How does a protein take hold of a surface that is part grease, part charge and part bare backbone? Hydrophobic side chains need cover, while polar groups need new partners for any water they give up. That is the problem a nanobody faces at this site on COP9 signalosome complex subunit 9 from Saccharomyces.

Here is the target: MVMREETIKSLEDPYKYHYKEEWLNTKDPDEQQLFEIFAFGNIKDLPENIILTSLMRSKLEKLTLVTLSEIYNELSYELIKEECQIEDDGIIESHLIQLQNIFKAEMDSVSKSMKFSRRFDCRDVYCHEKELTIIKNPRVTKEYLVQNLRSWETKLKQNILE

And here is our starting nanobody: ELQLVESGGGLVQAGGSLTVSCAASGRTISTYTMGWSRQAPGKERELVAGILSDGTTAYADSVKGRFTISRDNAKNTLYLQMNSLKPEDTAMYYCAAYTPSPSGVIRLRDFDYWGQGTQVTVSG

A model of the two together, with the target as the first chain:
């Protein structure tokens, strides 16, 4: 027996989007690997020696979409398909409906894109609490957030001072 | 004790289809988690597909939409239908099994029983 039922329930929970505490506290290397991916990682971070069944896979697809929403103001369905490894537009739209408690987005099925209007929650931020074992280049980090704040500060200075 | 024997491999052109089979003996496969893995020359073995005892399936992203895993409990046989084959699908394909616990994850290291493999070569 490699994985506890409690861990499986946590990774399948439709309302849970934060896994950093579990990542820091687990003693089981196999659980730690999954919590790292579910905290900071995306579909493309899955190693080739594991595959997920439909519930966990669907959850990681949604977590990946949340990360994309933190990076881009507008997303094409094509980018979402590539990053989430999804082939069906209907799956994207189903995921967006299920993510209404995280953000609000406006879908345009004709242009095959979406725009974000509100954010209620986000994913865990990697702050170097311990070394990552699977993810090579985490996308939402302390450094990324600092860079975004500096970019926003620059835009405010240009707009306000002029 | 469970024994697994793969068959049906061969040479096929890119874009073609092939079904590989895994005949099981010694025990019935109905309560096992079954899977296919593959190993190309110079690469590590990787999971391709799995099927839980309840019929739930899982696929690697590289084969999703092209490959279908299925089982026939009456024939005690596992299948992998491979469509739209690509040269990168060239590998030795292995059938594997283990007695499951409740899990949404299938790991290569969890498999207890392995077959000898069947070679699939995709040209073009």
């Amino acid at each position: 027996m490699v994985m506890r039922e409690e861990t499986i329930k946590s990774l399948e929970d439709p309302y849970k989007y934060h896994y950093k505490e579990e990542w820091l506290n687990t003693k089981d290397p196999d659980e730690q690997q999954l919590f790292e991916i579910f905290a900071f990682g995306n579909i493309k971070d899955l190693p080739e020696n594991i595959i997920l069944t439909s519930l966990m896979r669907s959850k990681l697809e949604k977590l990946t979409l949340v990360t994309l929403s933190e990076i881009y103001n507008e997303l094409s369905y094509e980018l979402i398909k590539e990053e989430c490894q999804i082939e069906d537009d209907g799956i994207i739209e189903s995921h967006l409906i299920q993510l209404q408690n995280i953000f609000k987005a406006e879908m345009d099925s004709v242009s095959k894109s979406m725009k974000f209007s509100r954010r209620f929650d986000c994913r865990d931020v990697y702050c170097h609490e311990k070394e990552l074992t699977i993810i090579k280049n985490p996308r939402v980090t302390k450094e990324y957030l600092v860079q975004n704040l500096r970019s926003w500060e620059t835009k405010l200075k240009q707009n306000i001072l002029e | 004790e469970l024994q697994l024997v793969e068959s049906g491999g061969g040479l096929v052109q890119a874009g073609g289809s092939l079904t590989v089979s895994c005949a099981a003996s010694g025990r019935t496969i109905s309560t096992y988690t079954m899977g296919w893995s593959r190993q190309a020359p110079g690469k590590e073995r990787e999971l391709v597909a799995g099927i839980l005892s309840d019929g739930t399936t899982a696929y690697a992203d590289s084969v999703k939409g092209r490959f279908t895993i299925s089982r026939d409990n009456a024939k005690n046989t596992l299948y992998l239908q491979m469509n739209s084959l690509k040269p990168e699908d060239t590998a030795m394909y292995y059938c594997a099994a283990y007695t499951p616990s409740p899990s949404g994850v299938i790991r290569l290291r969890d498999f207890d029983y392995w077959g000898q493999g069947t070679q699939v070569t995709v040209s073009g």

Every structure and outcome here is computed, with nothing measured at the bench. Residues are numbered sequentially along each chain, not by an antibody scheme. Each step mutates the best design so far, which we call the template.

## Step 1: S103I and G104D

We begin in the binder's CDR3. Ser103 grazes target Met3, Ile8 and Thr53, while the backbone of Gly104 hydrogen-bonds to that threonine. Predicted affinity is lower than the template's, so we keep the starting design. The variant has no reliable binding pose, and we cannot divide the blame between its mutations.

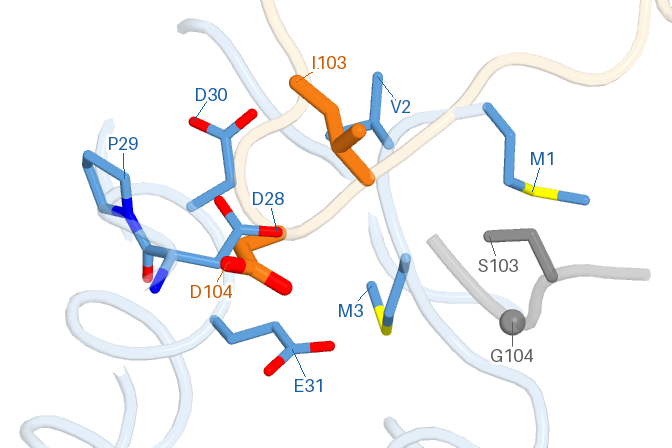
S103I and G104D laid onto the template's pose, with old side chains gray, new ones orange, and target residues, including Met3 and Asp30, blue. Throughout, dashed lines are the polar contacts of just the one model drawn; some don't hold up in repeat predictions, and the text doesn't count them.

## Step 2: S101G and R107Y

Also in CDR3, Ser101 has no lasting contact, while Arg107 rests against target Asp30 and Ile50. In predicted binding, this variant is improved, and both mutations enter the template. Tyr107 keeps those partners and adds target Met3, while Gly101 stays unengaged. Elsewhere, binder Val105 loses target Met3, and binder Leu47 loses target Asn49. The ring plausibly suits this partly hydrophobic patch, though the glycine may also contribute.

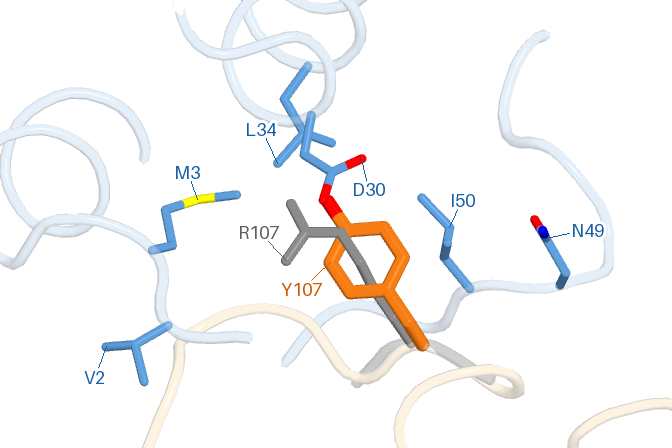
R107Y beside target Met3, Asp30 and Ile50.

## Step 3: A58V

Now turn to CDR2, where Ala58 sits against target Ile51 and Thr53. With valine in place, the binder is expected to hold far more loosely, and the template stands. No trustworthy pose emerges; perhaps a branched side chain crowds a space that fits a methyl group.

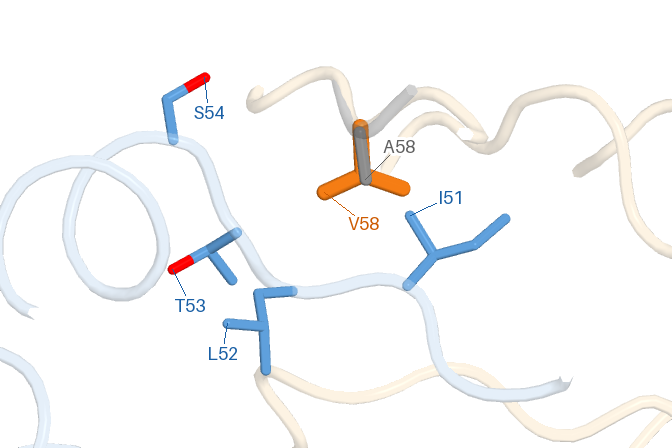
A58V near target Ile51, Leu52 and Thr53.

## Step 4: A58N and I106V

The same alanine changes alongside CDR3's Ile106, which touches target Ile51 and hydrogen-bonds to it backbone to backbone. The computed call is far worse, with no settled pose. Asparagine adds bulk and polarity, and valine removes some hydrophobic surface, so either could be responsible.

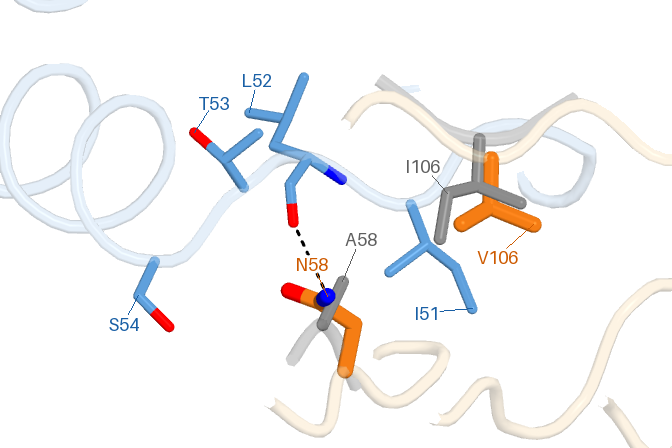
A58N and I106V with target Ile51 through Ser54.

## Step 5: A58M

What about a flexible, unbranched side chain where Ala58 meets target Ile51 and Thr53? The substitution sharply reduces predicted affinity. The binder cannot be placed with confidence, which suggests that flexibility does not make up for added size.

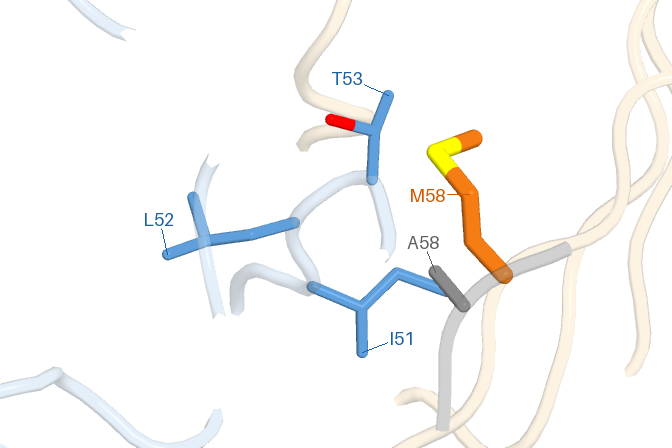
A58M beside target Ile51, Leu52 and Thr53.

## Step 6: A58W

Here Ala58 trades its methyl group, next to target Ile51 and Thr53, for an indole ring. Modelled affinity is far lower than the template's, and the pose is uncertain. Since valine, methionine and tryptophan each fail alone, lack of room is the simplest inference. We keep alanine.

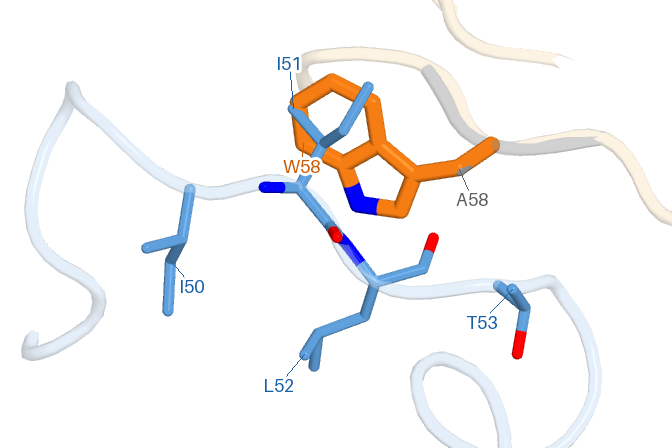
A58W laid onto the template's pose, with target Ile50 through Thr53.

## Step 7: G104N and Y107R

Back in CDR3, Gly104 bonds to target Thr53, and Tyr107 lies against target Met3, Asp30 and Ile50. Binding is predicted to be severely impaired. We get no dependable pose, and this pair alone cannot tell us whether glycine or tyrosine is the greater loss.

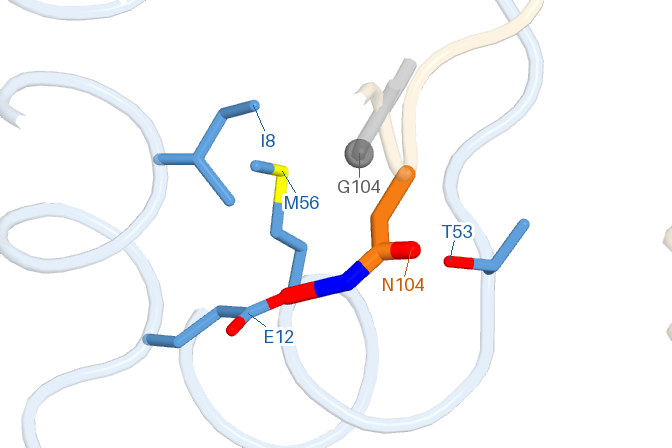
G104N among target Ile8, Glu12, Thr53 and Met56.

## Step 8: V105M

Val105 of CDR3 nestles among target Leu34, Ile50, Leu52 and Met56. Once it becomes methionine, the modelled grip is far looser, and no clear pose remains. Both side chains are hydrophobic, so the trouble is probably length or shape: valine is compact and favors an extended backbone.

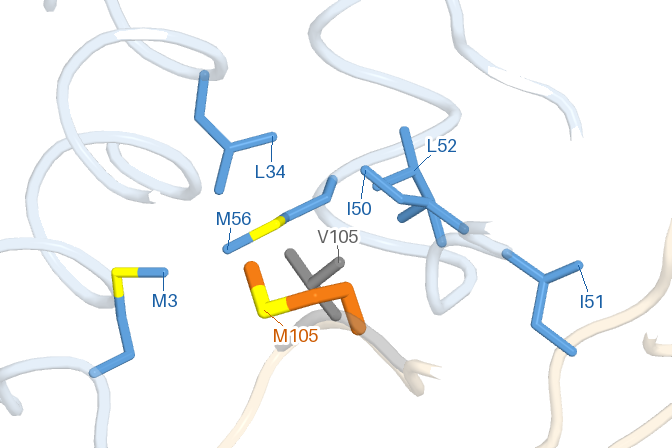
V105M amid target Leu34, Ile50, Leu52 and Met56.

## Step 9: P100G and G104N

Pro100 of CDR3 touches target Val2, and Gly104 pairs with the backbone of target Thr53. The prediction comes out far worse. Glycine at 100 might slacken the loop, but without a credible pose or a separate test we cannot say.

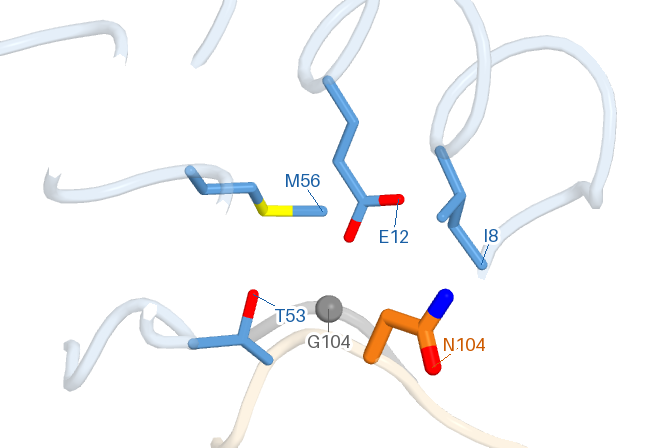
G104N near target Ile8, Glu12, Thr53 and Met56.

## Step 10: G104N

Now we see asparagine alone, replacing the glycine bonded to target Thr53. The mutation greatly reduces computed affinity and leaves the pose unresolved. It is therefore enough to account for steps 7 and 9. Glycine may permit a close approach, or a backbone conformation, that a side chain obstructs.

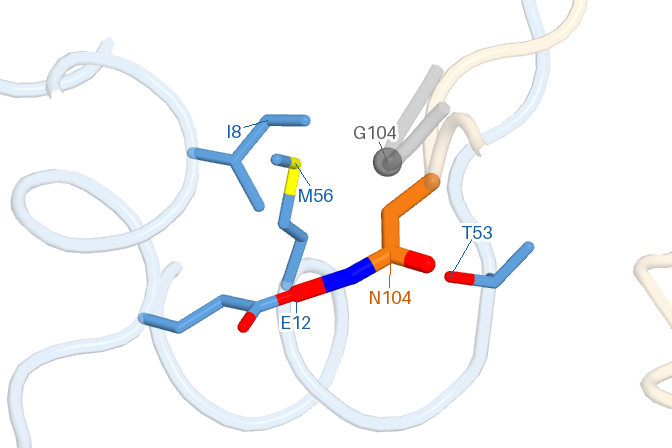
G104N with target Thr53, Met56, Ile8 and Glu12.

## Step 11: Y98E and Y107R

Of these CDR3 tyrosines, Tyr98 has no consistent target partner, while Tyr107 covers target Met3, Asp30 and Ile50. Expected affinity falls far below the template's, with no reliable pose. Losing the ring at 107 may hurt, but the starting design docks with arginine there, so Y98E may also matter, perhaps through loop shape.

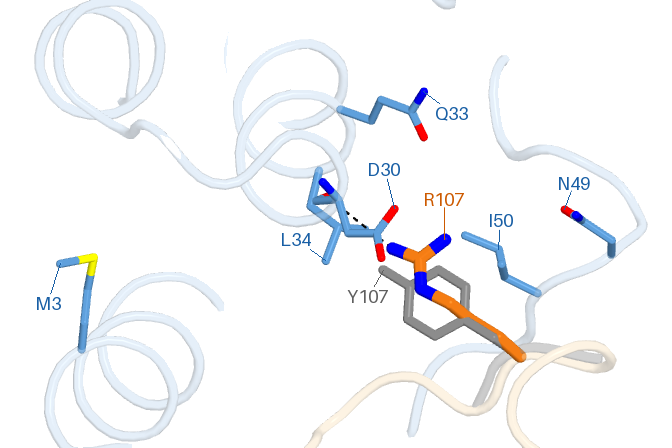
Y107R beside target Met3, Asp30 and Ile50.

## Step 12: V105Y and I106W

Binder Val105 faces the target's hydrophobic cluster around Leu52, and binder Ile106 pairs with target Ile51. Binding, as modelled, is heavily impaired. There is no convincing pose to inspect, but large rings could plausibly hold the backbones apart.

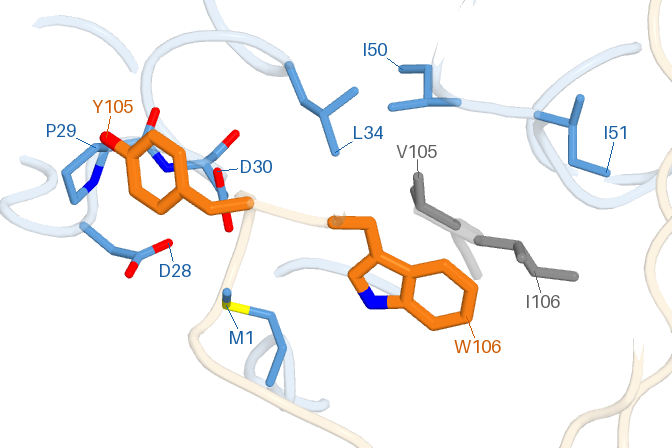
V105Y and I106W laid onto the template's pose, near target Leu34, Ile50 and Ile51.

## Step 13: T57V and Y107K

Thr57 of CDR2 only brushes target Thr53 and Ser54; binder Tyr107 contacts target Met3, Asp30 and Ile50. With both replaced, the nanobody is predicted to bind far more loosely, and its placement is uncertain. Lysine might be a poor stand-in for a flat ring, though T57V could share the blame.

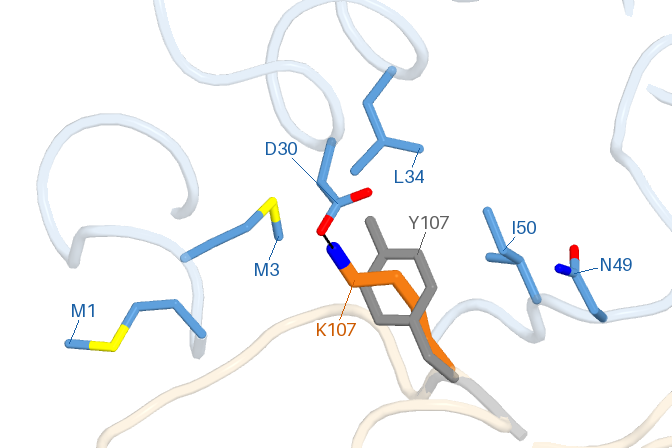
Y107K near target Met3, Asp30 and Ile50.

## Step 14: G104L and I106E

Binder Gly104 and Ile106 hydrogen-bond to the target's backbone at Thr53 and Ile51, respectively. The computed verdict is far worse, without a firm pose. Bulk at 104 or a charge beside the target's isoleucine could each disrupt that pairing.

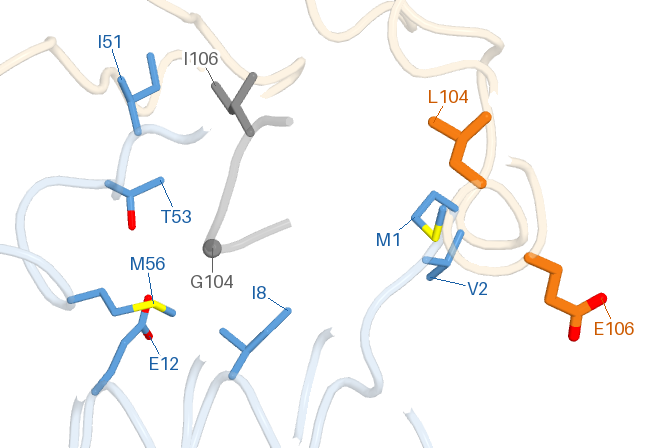
G104L and I106E laid onto the template's pose, with target Ile51, Thr53 and Met56.

## Step 15: G104S

Serine puts a small polar side chain where Gly104 meets target Thr53. The substitution strongly reduces predicted affinity, and again the pose is unreliable. If so modest an addition fails, the position probably needs glycine itself. Our template is still the one from step 2.

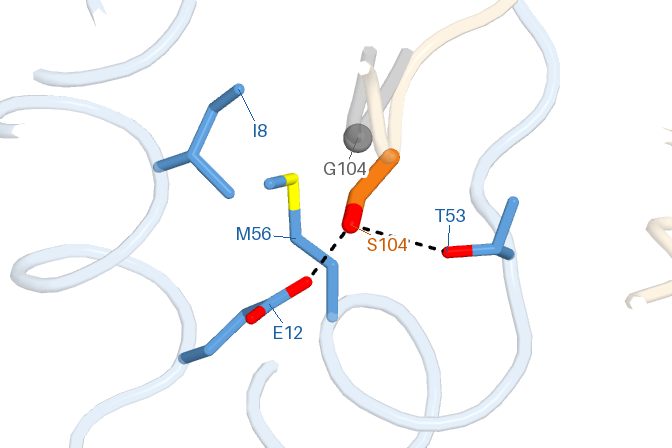
G104S among target Ile8, Glu12, Thr53 and Met56.

## Step 16: V105L and D110A

In CDR3, Val105 contacts target Leu34, Ile50, Leu52 and Met56, and Asp110 touches target Met1. Computed affinity is much lower than the template's, with no secure pose. Leucine may fit poorly, as methionine seems to, but we cannot separate that from the loss of aspartate.

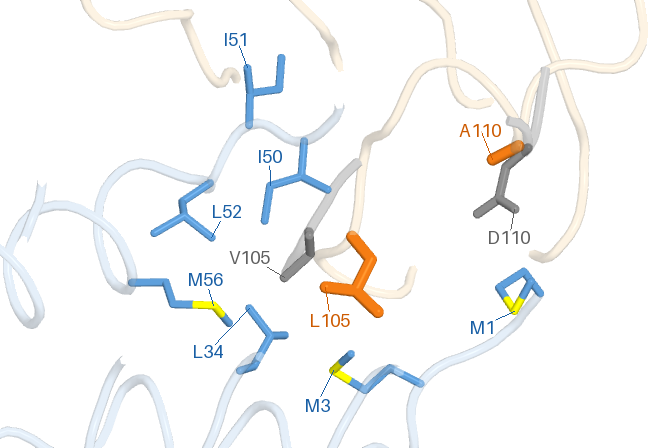
V105L and D110A laid onto the template's pose, near target Met1, Leu34, Ile50 and Leu52.

## Step 17: P100S

Pro100 leans on target Val2, and its ring constrains the CDR3 backbone. Predicted binding is greatly improved, and this variant becomes the template. Yet Ser100 makes no persistent target contact, and binder Val105 loses target Met56, so the contacts do not explain the gain. Perhaps removing proline lets the loop settle with less strain.

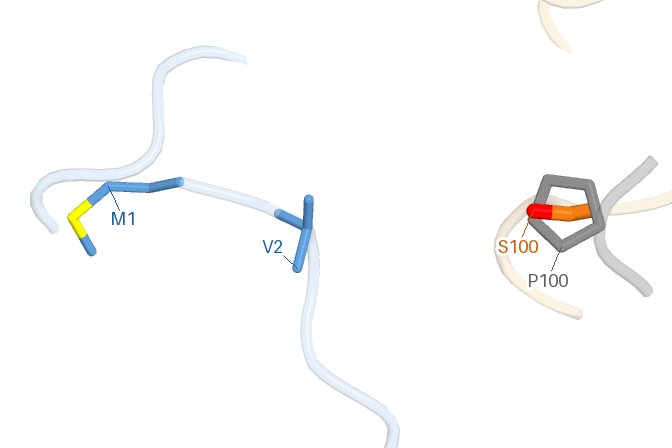
P100S beside target Met1 and Val2.

## Step 18: Y107N

Binder Tyr107 still lies against target Met3, Asp30 and Ile50. With asparagine there, the expected hold is far looser, so tyrosine stays. Asn107 hydrogen-bonds to target Asn49 and keeps Ile50, but gives up Met3 and Asp30. Binder Val105 picks up target Met3 and Met56, while binder Leu47 loses target Ile50. Apparently a new hydrogen bond cannot replace the ring's broad packing.

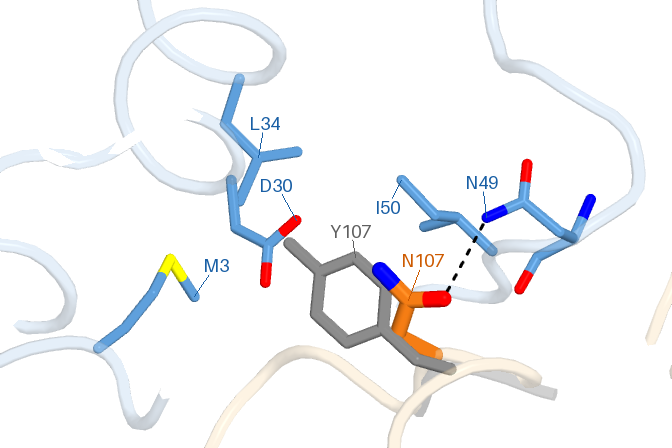
Y107N with target Met3, Asp30, Asn49 and Ile50.

## What this target wants

The best design carries S101G, R107Y and P100S. Its predicted interface is confident, and its predicted binding far better than the start's.

Here is its sequence: ELQLVESGGGLVQAGGSLTVSCAASGRTISTYTMGWSRQAPGKERELVAGILSDGTTAYADSVKGRFTISRDNAKNTLYLQMNSLKPEDTAMYYCAAYTSGPSGVIYLRDFDYWGQGTQVTVSG

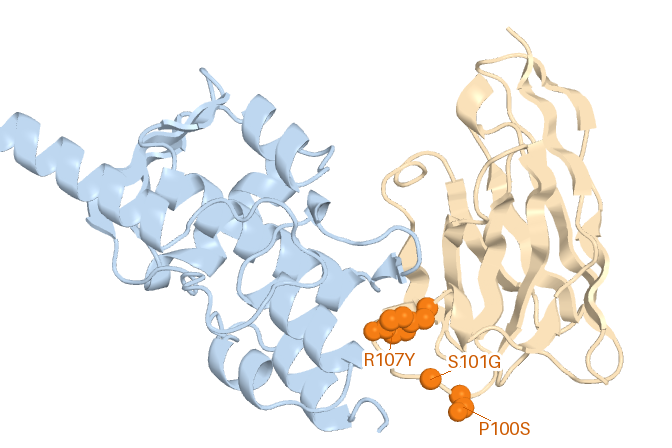
The whole final complex, target pale blue and binder pale orange, with side chains that differ from the start as orange spheres.

The predictions favor a CDR3 that runs along the target's strand, with the backbones of binder Gly104, Ile106 and Leu108 bonded to target Thr53, Ile51 and Asn49. They favor glycine at 104, compact valine at 105 against target Ile50 and Leu52, and tyrosine's ring at 107. Isoleucine at 106 suits its hydrophobic neighbor, though it is never changed alone. At 100, serine is preferred to proline, and in CDR2, position 58 calls for little alanine.

Around this core, binder Leu47 covers target Ile50 and Ile51, and binder Pro102 meets target Met3 and Ile8. Binder Asp61, Lys64 and Arg109 form salt bridges with target Arg57, Glu61 and Asp30, respectively, although no step tests these outer positions.

What should you avoid? The predictions disfavor more bulk at 58 or 105, even a small side chain at 104, and trading the ring at 107 for a short polar group.